Scientist: Our starting design is an antibody Fv against N(4)-acetylcytidine amidohydrolase from Klebsiella pneumoniae.

Target: MQANDITFFQRFQEDILAGRKTITIRDAAESHFKPGDVLRVGRYEDDGYFCTIAVTATSTVTLDTLTEEHARQENMTLEQLRQVIMEIYPAEDRFYVIEFKRL

Starting design: VH: QVQLVQSGAEVKKPGSSVKVSCKASGGTFTLSALSWVRQAPGQGLEYLGYIDVLTGLTNYNEKFKGRVTITADKSTSTAYMELSSLRSEDTAVYYCARRIIYDSYGSPAFDVWGQGTMVTVSS VL: DVVMTQSPLSLPVTLGQPASISCRSSQSLENPFGQDPLNWFQQRPGQSPRRLIYKASNLASGVPDRFSGSGSGTDFTLKISRVEAEDVGVYYCMQNIRAPYTFGQGTKLEIK

Backbone model:
Amino acid sequence: MQANDITFFQRFQEDILAGRKTITIRDAAESHFKPGDVLRVGRYEDDGYFCTIAVTATSTVTLDTLTEEHARQENMTLEQLRQVIMEIYPAEDRFYVIEFKRL
Amino acid sequence: QVQLVQSGAEVKKPGSSVKVSCKASGGTFTLSALSWVRQAPGQGLEYLGYIDVLTGLTNYNEKFKGRVTITADKSTSTAYMELSSLRSEDTAVYYCARRIIYDSYGSPAFDVWGQGTMVTVSS
Amino acid sequence: DVVMTQSPLSLPVTLGQPASISCRSSQSLENPFGQDPLNWFQQRPGQSPRRLIYKASNLASGVPDRFSGSGSGTDFTLKISRVEAEDVGVYYCMQNIRAPYTFGQGTKLEIK
């Protein structure tokens, strides 16, 4: 059984499968993905595989350069996105946007 | 600022149930999972389980499965933990603690804690 | 379940001296990306726990820089470079890679 390449909490599974969530924003530890990479996706809670995605673009942002488009791609408001990023990455000032499509 | 305020102390008889509330203020409640952790007098911390506030998905420590129920009410920004079939060894301070849920693997947990609720189980 | 084992369980320290607390896990905590979701909490007498360290080595907001965390895999250390009176309390490590999340037994730090 192949290992998963990336995980998401289960709350995001439906949005990813439906195409409502098409980016993920990560810290440097998960900044190695490149356009064209094909990734097995699992749930954080049980490591259960649920889909495969292709990375379509990568970019970097800071808290101040997050946009309404990033928020739309995350299926949340910009206020919510900024709050989440500040709280889960409190020691970081640079973030990596990984854009993807479901295969 | 996010704050978690819990309901007051309870004294219960063995065999009964207790329901402790944890009201969140500040921040966005639906971005969170709310967890419950207990501490018996003079003892360490013990995890009970959590609820993903957005989806209602719960995860319980198997030690307490069947006796613990964790719920959330989005309209009041309040999470609840109910523990049934109480025993004297369930005497403890019960804490709620939150985690922001986002994509990151291994993201930080329990950045905000409630003040604790003493539950005493005695005959 | 992942078992977290702390040592020592009791740590008397002279004011101004360093302190070191060990935490070992029964399984590697390293995620596929080389991060270790290992947290350290401080519980002062009569208070709720307070997060000091997350992901093994990151200092939480508002925590003095005399606190530091290190380690990876199964072995982790919390250090206080110079113990102050307000550091009295119980320190817990916790893993959050696998539910149920589990804590070490706690280390009681006292000024001698």
């Amino acid at each position: 059984m192949q290992a998963n390449d990336i995980t998401f909490f289960q709350r995001f599974q439906e949005d990813i499968l439906a195409g409502r969530k098409t980016i993920t924003i990560r810290d440097a530890a998960e900044s190695h993905f490149k356009p064209g990479d094909v990734l097995r996706v699992g749930r954080y809670e049980d490591d259960g595989y649920f889909c495969t995605i292709a990375v379509t673009a990568t970019s970097t942002v800071t808290l101040d350069t997050l946009t309404e488009e990033h928020a739309r791609q995350e299926n949340m408001t910009l206020e919510q996105l900024r709050q989440v990023i500040m709280e889960i990455y409190p020691a970081e000032d640079r973030f990596y946007v990984i854009e993807f499509k479901r295969l | 600022q996010v704050q978690l305020v819990q309901s007051g102390a309870e004294v219960k008889k063995p065999g009964s149930s207790v329901k402790v509330s944890c009201k969140a203020s500040g921040g966005t409640f639906t971005l969170s999972a709310l967890s419950w952790v207990r501490q018996a007098p003079g003892q360490g911390l013990e995890y009970l389980g959590y609820i993903d506030v957005l989806t209602g998905l719960t995860n319980y420590n198997e030690k307490f499965k069947g006796r613990v129920t964790i719920t959330a009410d989005k309209s009041t920004s309040t999470a609840y933990m109910e523990l049934s079939s109480l025993r004297s060894e369930d005497t403890a301070v019960y804490y709620c603690a939150r985690r922001i849920i986002y994509d990151s693997y291994g993201s930080p947990a329990f950045d905000v804690w409630g003040q604790g609720t003493m539950v005493t189980v005695s005959s | 379940d992942v078992v977290m084992t702390q040592s020592p369980l009791s740590l008397p320290v002279t004011l101004g001296q360093p302190a070191s607390i060990s935490c070992r896990s029964s399984q590697s905590l390293e995620n596929p990306f080389g991060q270790d979701p290992l947290n350290w909490f401080q519980q002062r007498p009569g208070q709720s726990p307070r997060r000091l360290i997350y992901k093994a080595s990151n200092l939480a907001s508002g925590v003095p820089d005399r606190f530091s965390g290190s380690g990876s895999g199964t072995d982790f250390t919390l250090k206080i470079s110079r113990v102050e009176a307000e550091d009295v309390g119980v320190y817990y490590c916790m893993q959050n890679i696998r539910a149920p999340y589990t804590f070490g037994q706690g280390t009681k730090l006292e000024i001698k």

Numbering runs sequentially along each chain. Let's mark binder residues heavy or light, so all others are the target's. How does the antibody sit?

Colleague: These structures and binding effects are model predictions, and experiments might show something different. The heavy CDR3 loop supplies the core: heavy Tyr102 sits in a largely hydrophobic pocket including Ile25, Met76 and Ile88, while heavy Ile101 lies against Phe9, Arg11 and Phe12. Salt bridges join heavy Asp103 to Lys21, heavy Arg98 to Glu87, heavy Asp52 to Arg11, and light Lys55 to Asp27. This is our first template, the best design so far, against which each new design is judged.

Scientist: What does heavy leucine 54 to glutamate do?

Colleague: Predicted binding is about the same, so the template stays. The CDR2 leucine rests against Arg11, whereas glutamate only grazes it. Despite their opposite charges, no salt bridge forms between them.

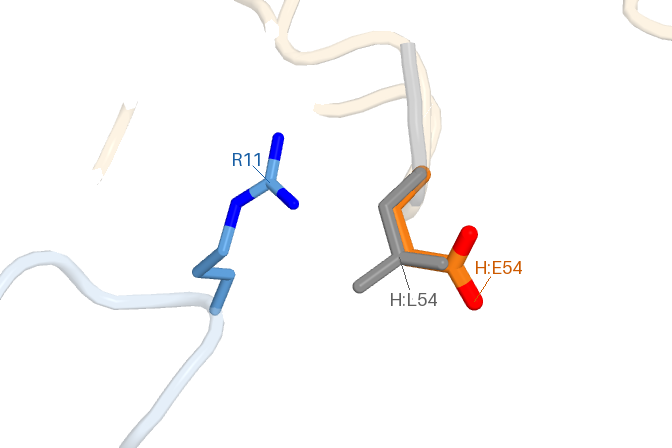
Heavy leucine 54 to glutamate beside Arg11, with the old side chain gray, the new one orange and target residues blue. Dashes in these pictures mark polar contacts in a single prediction; only those that persist from model to model count as bonds in the text.

Scientist: And heavy glycine 106 to serine, in CDR3?

Colleague: That gives a slight predicted loss. Glycine hardly reaches Tyr44, while serine hydrogen-bonds to Glu30 and Tyr89. However, heavy Arg99 loses its packing against Phe9, and heavy Asp103 trades contacts, so fitting a side chain here may disturb the loop.

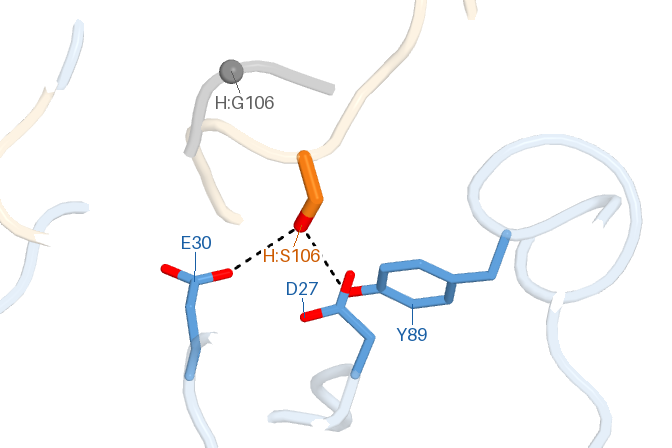
Heavy glycine 106 to serine, with target Asp27, Glu30 and Tyr89.

Scientist: What about three heavy edits together: leucine 31 to tyrosine, aspartate 103 to histidine and proline 108 to isoleucine?

Colleague: They are predicted to destabilize the complex greatly. In the template, heavy Leu31 touches Gln80 and Val84, heavy Asp103 bonds to Lys21 and Thr24, and heavy Pro108 meets Ile88. This design cannot be placed reliably, so its contacts are unknown. Removing the charge that pairs with Lys21 is one possible cause.

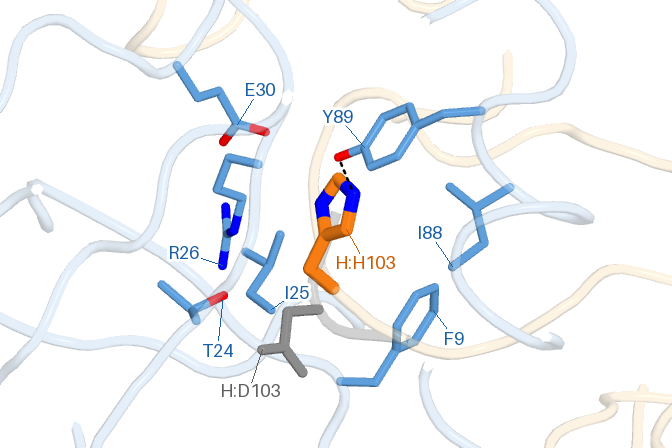
Heavy aspartate 103 to histidine, with target residues including Thr24, Ile25 and Arg26.

Scientist: Suppose we pair heavy tyrosine 105 to proline with light proline 32 to isoleucine?

Colleague: The prediction is essentially unchanged, and neither edit is kept. The new heavy proline retains the tyrosine's contact with Tyr44 but not Thr7. In light CDR1, isoleucine reaches Asp5 and Ile6, where proline has no steady partner. Contacts lost by heavy Asp103 and Ser104 may offset that.

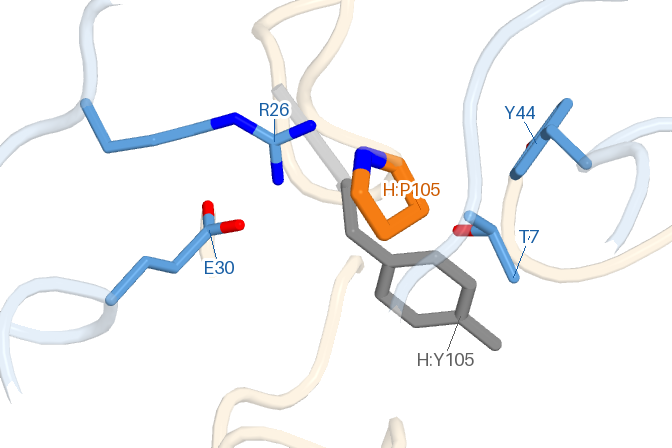
Heavy tyrosine 105 to proline, with target Thr7, Arg26, Glu30 and Tyr44.

Scientist: How does heavy proline 108 to isoleucine fare alone?

Colleague: Predicted binding stays level, so the template stands. Isoleucine extends the Ile88 contact to Glu87 and Pro90, but heavy Ile100 loses Val84. This suggests that the earlier large loss involves the edits at heavy 31 or 103.

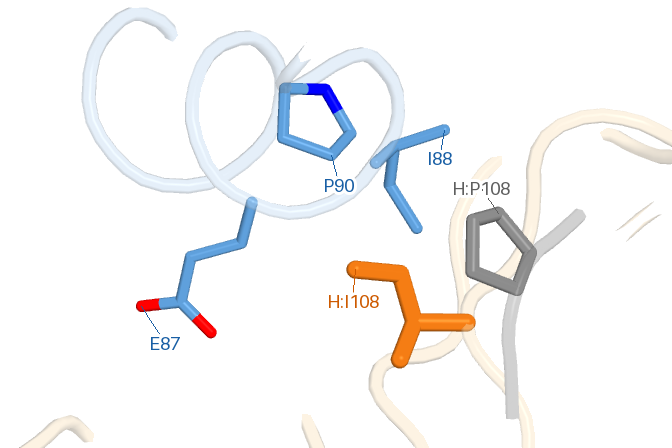
Heavy proline 108 to isoleucine, with target Glu87, Ile88 and Pro90.

Scientist: What happens with heavy glycine 27 to tyrosine and heavy isoleucine 100 to tryptophan?

Colleague: The pair brings a predicted loss. Heavy 27, in CDR1, only brushes Gln83 either way. Tryptophan keeps Glu87 and Ile88, adding a hydrogen bond to the former, but exchanges Val84 for Gln83. Heavy Tyr102 also loses its packing against Ile25, so the bulky ring may unsettle the core, though neither edit is isolated.

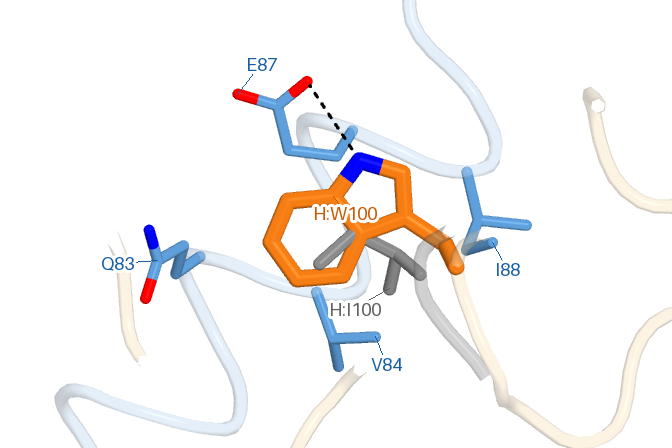
Heavy isoleucine 100 to tryptophan, with target Gln83, Val84, Glu87 and Ile88.

Scientist: And heavy tyrosine 102 to phenylalanine with light glutamine 35 to valine?

Colleague: This design is predicted to stabilize the complex, and it becomes the template. Phenylalanine gives up hydrogen bonds to Glu74 and the Ile25 backbone, but keeps the pocket contacts and adds Leu81. Heavy Asp103 now bonds to that backbone instead. Valine keeps the glutamine's contact with Ala29 without its bond to Asp27. The greasy pocket may prefer a ring with no hydroxyl to bury, although either edit could be responsible.

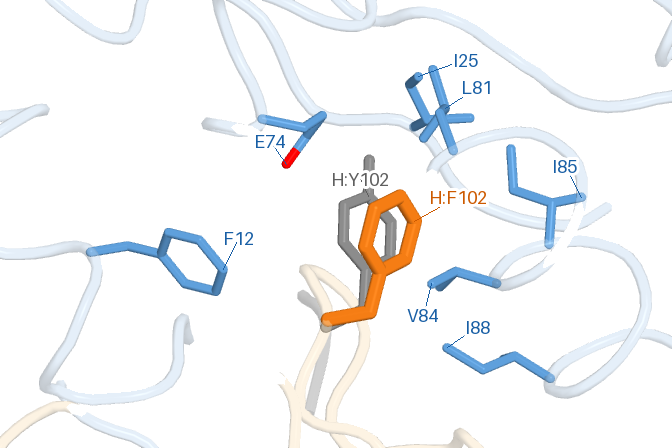
Heavy tyrosine 102 to phenylalanine, with target residues including Ile25, Glu74, Leu81 and Ile88.

Scientist: What comes of heavy leucine 54 to aspartate plus heavy aspartate 103 to lysine?

Colleague: A large predicted loss, with no trustworthy placement of the antibody. The edits replace a leucine that lies against Arg11 and reverse the charge facing Lys21. Since an acid at heavy 54 is tolerated in the glutamate design, repulsion between the lysines seems the likelier cause.

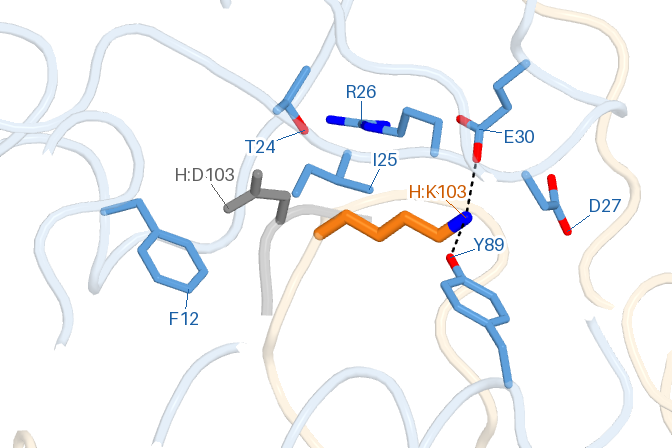
Heavy aspartate 103 to lysine, with target residues including Thr24, Ile25 and Arg26.

Scientist: How about heavy serine 32 to arginine and light phenylalanine 33 to tyrosine, both in CDR1 loops?

Colleague: Together they are predicted to destabilize the complex. Heavy 32 goes from skimming Arg11 to bonding with it through its own backbone. The tyrosine keeps the ring's contacts with Asp5, Ile6 and target Phe33, adds Glu30 and His32, and hydrogen-bonds to the target backbone from Asp5 to Thr7. These richer contacts don't explain the loss.

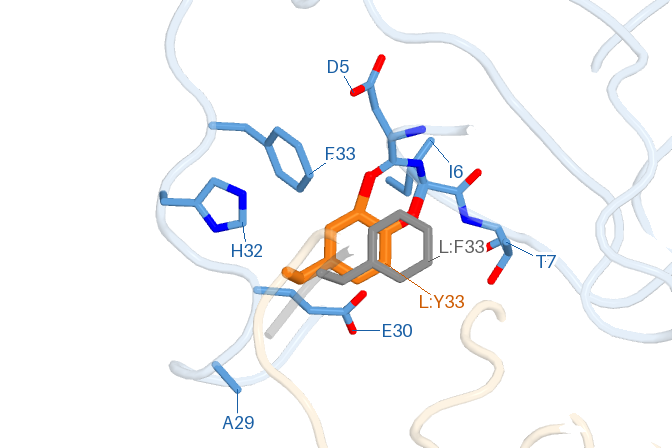
Light phenylalanine 33 to tyrosine, with target residues including Asp5, Ile6, Thr7 and Phe33.

Scientist: What of heavy threonine 55 to alanine with heavy arginine 98 to asparagine?

Colleague: The predicted loss is large. Alanine still lies against Arg11, as threonine does, but the shorter, neutral asparagine loses the salt bridge to Glu87 and finds no steady partner. Heavy Ile100 also parts from Glu87. That points toward the arginine edit, without clearing the alanine.

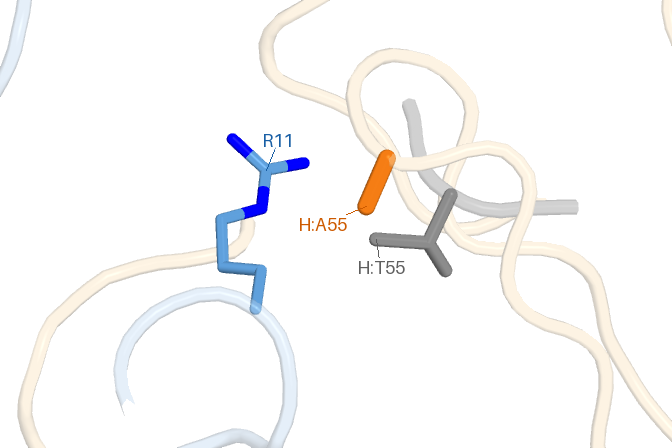
Heavy threonine 55 to alanine, with target Arg11.

Scientist: Suppose we combine heavy aspartate 103 to asparagine, heavy proline 108 to tryptophan and light lysine 55 to tyrosine?

Colleague: That is predicted to destabilize the complex severely. Asparagine keeps the bond to the Ile25 backbone but loses Lys21 and Thr24. In light CDR2, tyrosine gives up the salt bridge to Asp27. Tryptophan stays on Ile88 and bonds to its backbone, which probably cannot make up for the missing charge pairs.

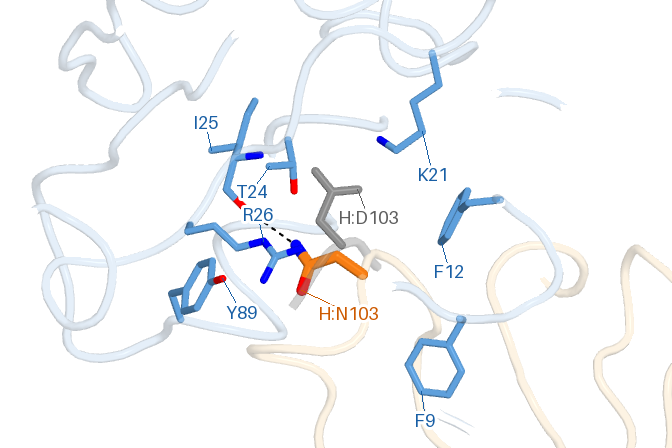
Heavy aspartate 103 to asparagine, with target residues including Lys21, Thr24, Ile25 and Arg26.

Scientist: And three light edits: valine 35 to phenylalanine, lysine 55 to histidine and tyrosine 101 to glutamine?

Colleague: They produce a predicted loss. Phenylalanine adds Glu30 to the Ala29 contact, but histidine offers Asp27 a hydrogen bond in place of a salt bridge. Glutamine, in light CDR3, loses the tyrosine's bond to Tyr44. Weaker polar pairing may outweigh the added packing.

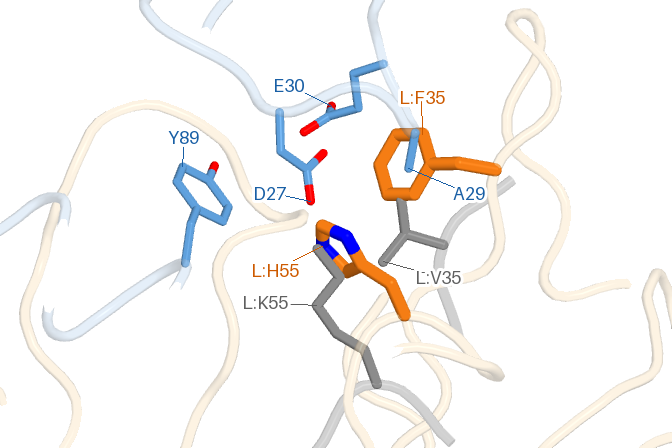
Light lysine 55 to histidine and light valine 35 to phenylalanine, with target Asp27, Ala29, Glu30 and Tyr89.

Scientist: What about heavy leucine 57 to tyrosine, heavy isoleucine 100 to leucine and light proline 32 to isoleucine?

Colleague: They give a predicted gain, and all three enter the template. Tyrosine keeps the contacts with Gln10 and Glu45, while nearby heavy Asp52 and Thr55 gain hydrogen bonds to Gln10. Heavy Leu100 holds Glu87 and Ile88, though not Val84 here. Light Ile32 lies against Asp5 and Ile6, whereas proline scarcely reaches Asn4. A closer fit around the core may explain the gain, but no single edit can be credited.

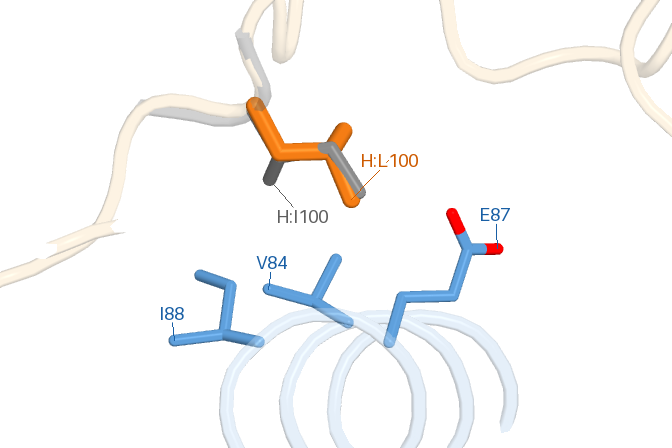
Heavy isoleucine 100 to leucine, with target Val84, Glu87 and Ile88.

Scientist: What does heavy tyrosine 105 to proline do on this template?

Colleague: It is predicted to stabilize the complex and is carried forward. Here tyrosine meets only Tyr44, while proline also nestles against Thr7, Phe8 and Phe9, and heavy Ile101 picks up Phe12. The same edit reaches only Tyr44 in the earlier, neutral design, so the benefit of this compact, rigid ring seems to depend on its surroundings.

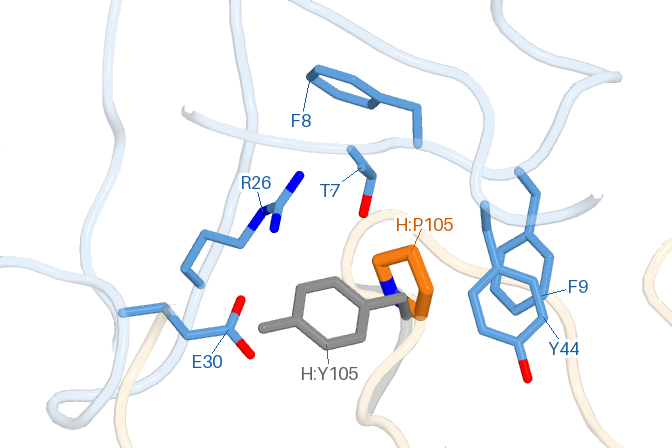
Heavy tyrosine 105 to proline, with target residues including Thr7, Phe8, Phe9 and Tyr44.

Scientist: How do heavy leucine 31 to alanine, heavy isoleucine 101 to leucine and light asparagine 96 to threonine fare?

Colleague: Predicted binding hardly moves, so none is kept. Heavy 31 makes only glancing contacts either way, and heavy Leu101 retains Phe9 and Arg11 but loses Phe12. Light 96 still bonds to Tyr44 through its own backbone, which may be why a different side chain is tolerated.

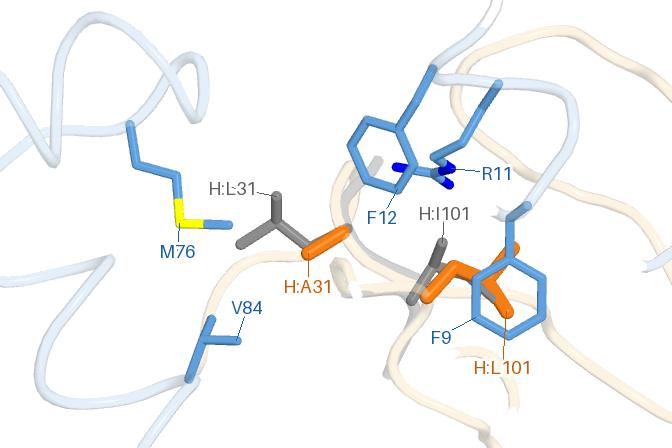
Heavy isoleucine 101 to leucine and heavy leucine 31 to alanine, with target Phe9, Arg11, Phe12, Met76 and Val84.

Scientist: And heavy proline 108 to leucine?

Colleague: There is no clear predicted gain or loss, and the template stays. Both side chains rest on Ile88. Elsewhere, heavy Leu31 gains Val84 while heavy Pro105 loses Phe8. As with isoleucine, a larger aliphatic group seems to add little here.

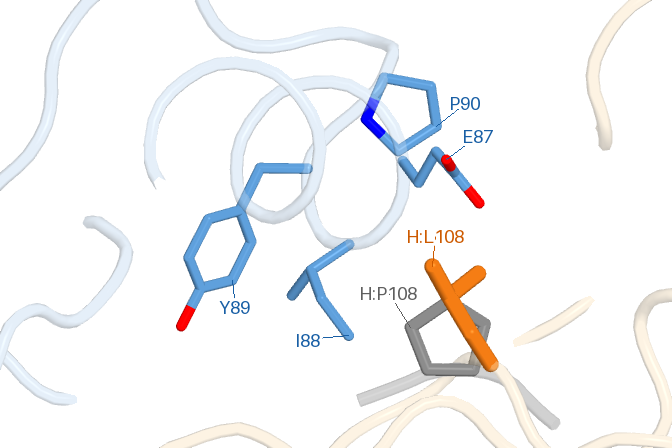
Heavy proline 108 to leucine, with target Glu87, Ile88, Tyr89 and Pro90.

Scientist: Which design is best overall?

Colleague: The current template, with a large predicted gain over the start. It carries heavy Tyr57, Leu100, Phe102 and Pro105, plus light Ile32 and Val35.

Final design: VH: QVQLVQSGAEVKKPGSSVKVSCKASGGTFTLSALSWVRQAPGQGLEYLGYIDVLTGYTNYNEKFKGRVTITADKSTSTAYMELSSLRSEDTAVYYCARRLIFDSPGSPAFDVWGQGTMVTVSS VL: DVVMTQSPLSLPVTLGQPASISCRSSQSLENIFGVDPLNWFQQRPGQSPRRLIYKASNLASGVPDRFSGSGSGTDFTLKISRVEAEDVGVYYCMQNIRAPYTFGQGTKLEIK

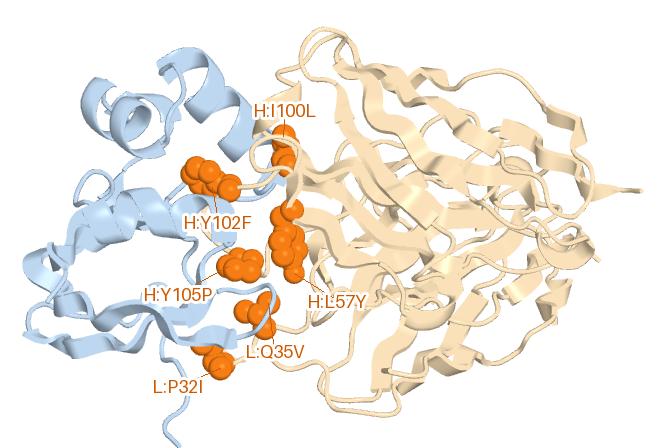
The whole final complex, with the target pale blue, the binder pale orange and side chains that differ from the start as orange spheres.

Scientist: So what does this target want from a binder?

Colleague: The predictions favor a hydrophobic heavy CDR3 supported by matched charges. That means phenylalanine at heavy 102 in the pocket around Ile25, Leu81 and Ile88, and aliphatic side chains at heavy 100 and 101, against Ile88 and Phe9 respectively. In this setting, proline suits heavy 105 beside Thr7 to Phe9. It is the only edit with an isolated predicted gain. The others, including heavy Tyr57 by Gln10 and light Ile32 by Ile6, are favored in combination.

The favored designs also keep heavy Asp103 facing Lys21, heavy Arg98 facing Glu87, light Lys55 facing Asp27 and heavy Asp52 facing Arg11. The last is never edited, but every design replacing one of the others shows a predicted loss, always alongside further edits. The predictions therefore argue against removing those charges and, more tentatively, against tryptophan at heavy 100. Nor do they favor adding bulk or hydrogen bonds for their own sake, since extra contacts often come with no predicted gain.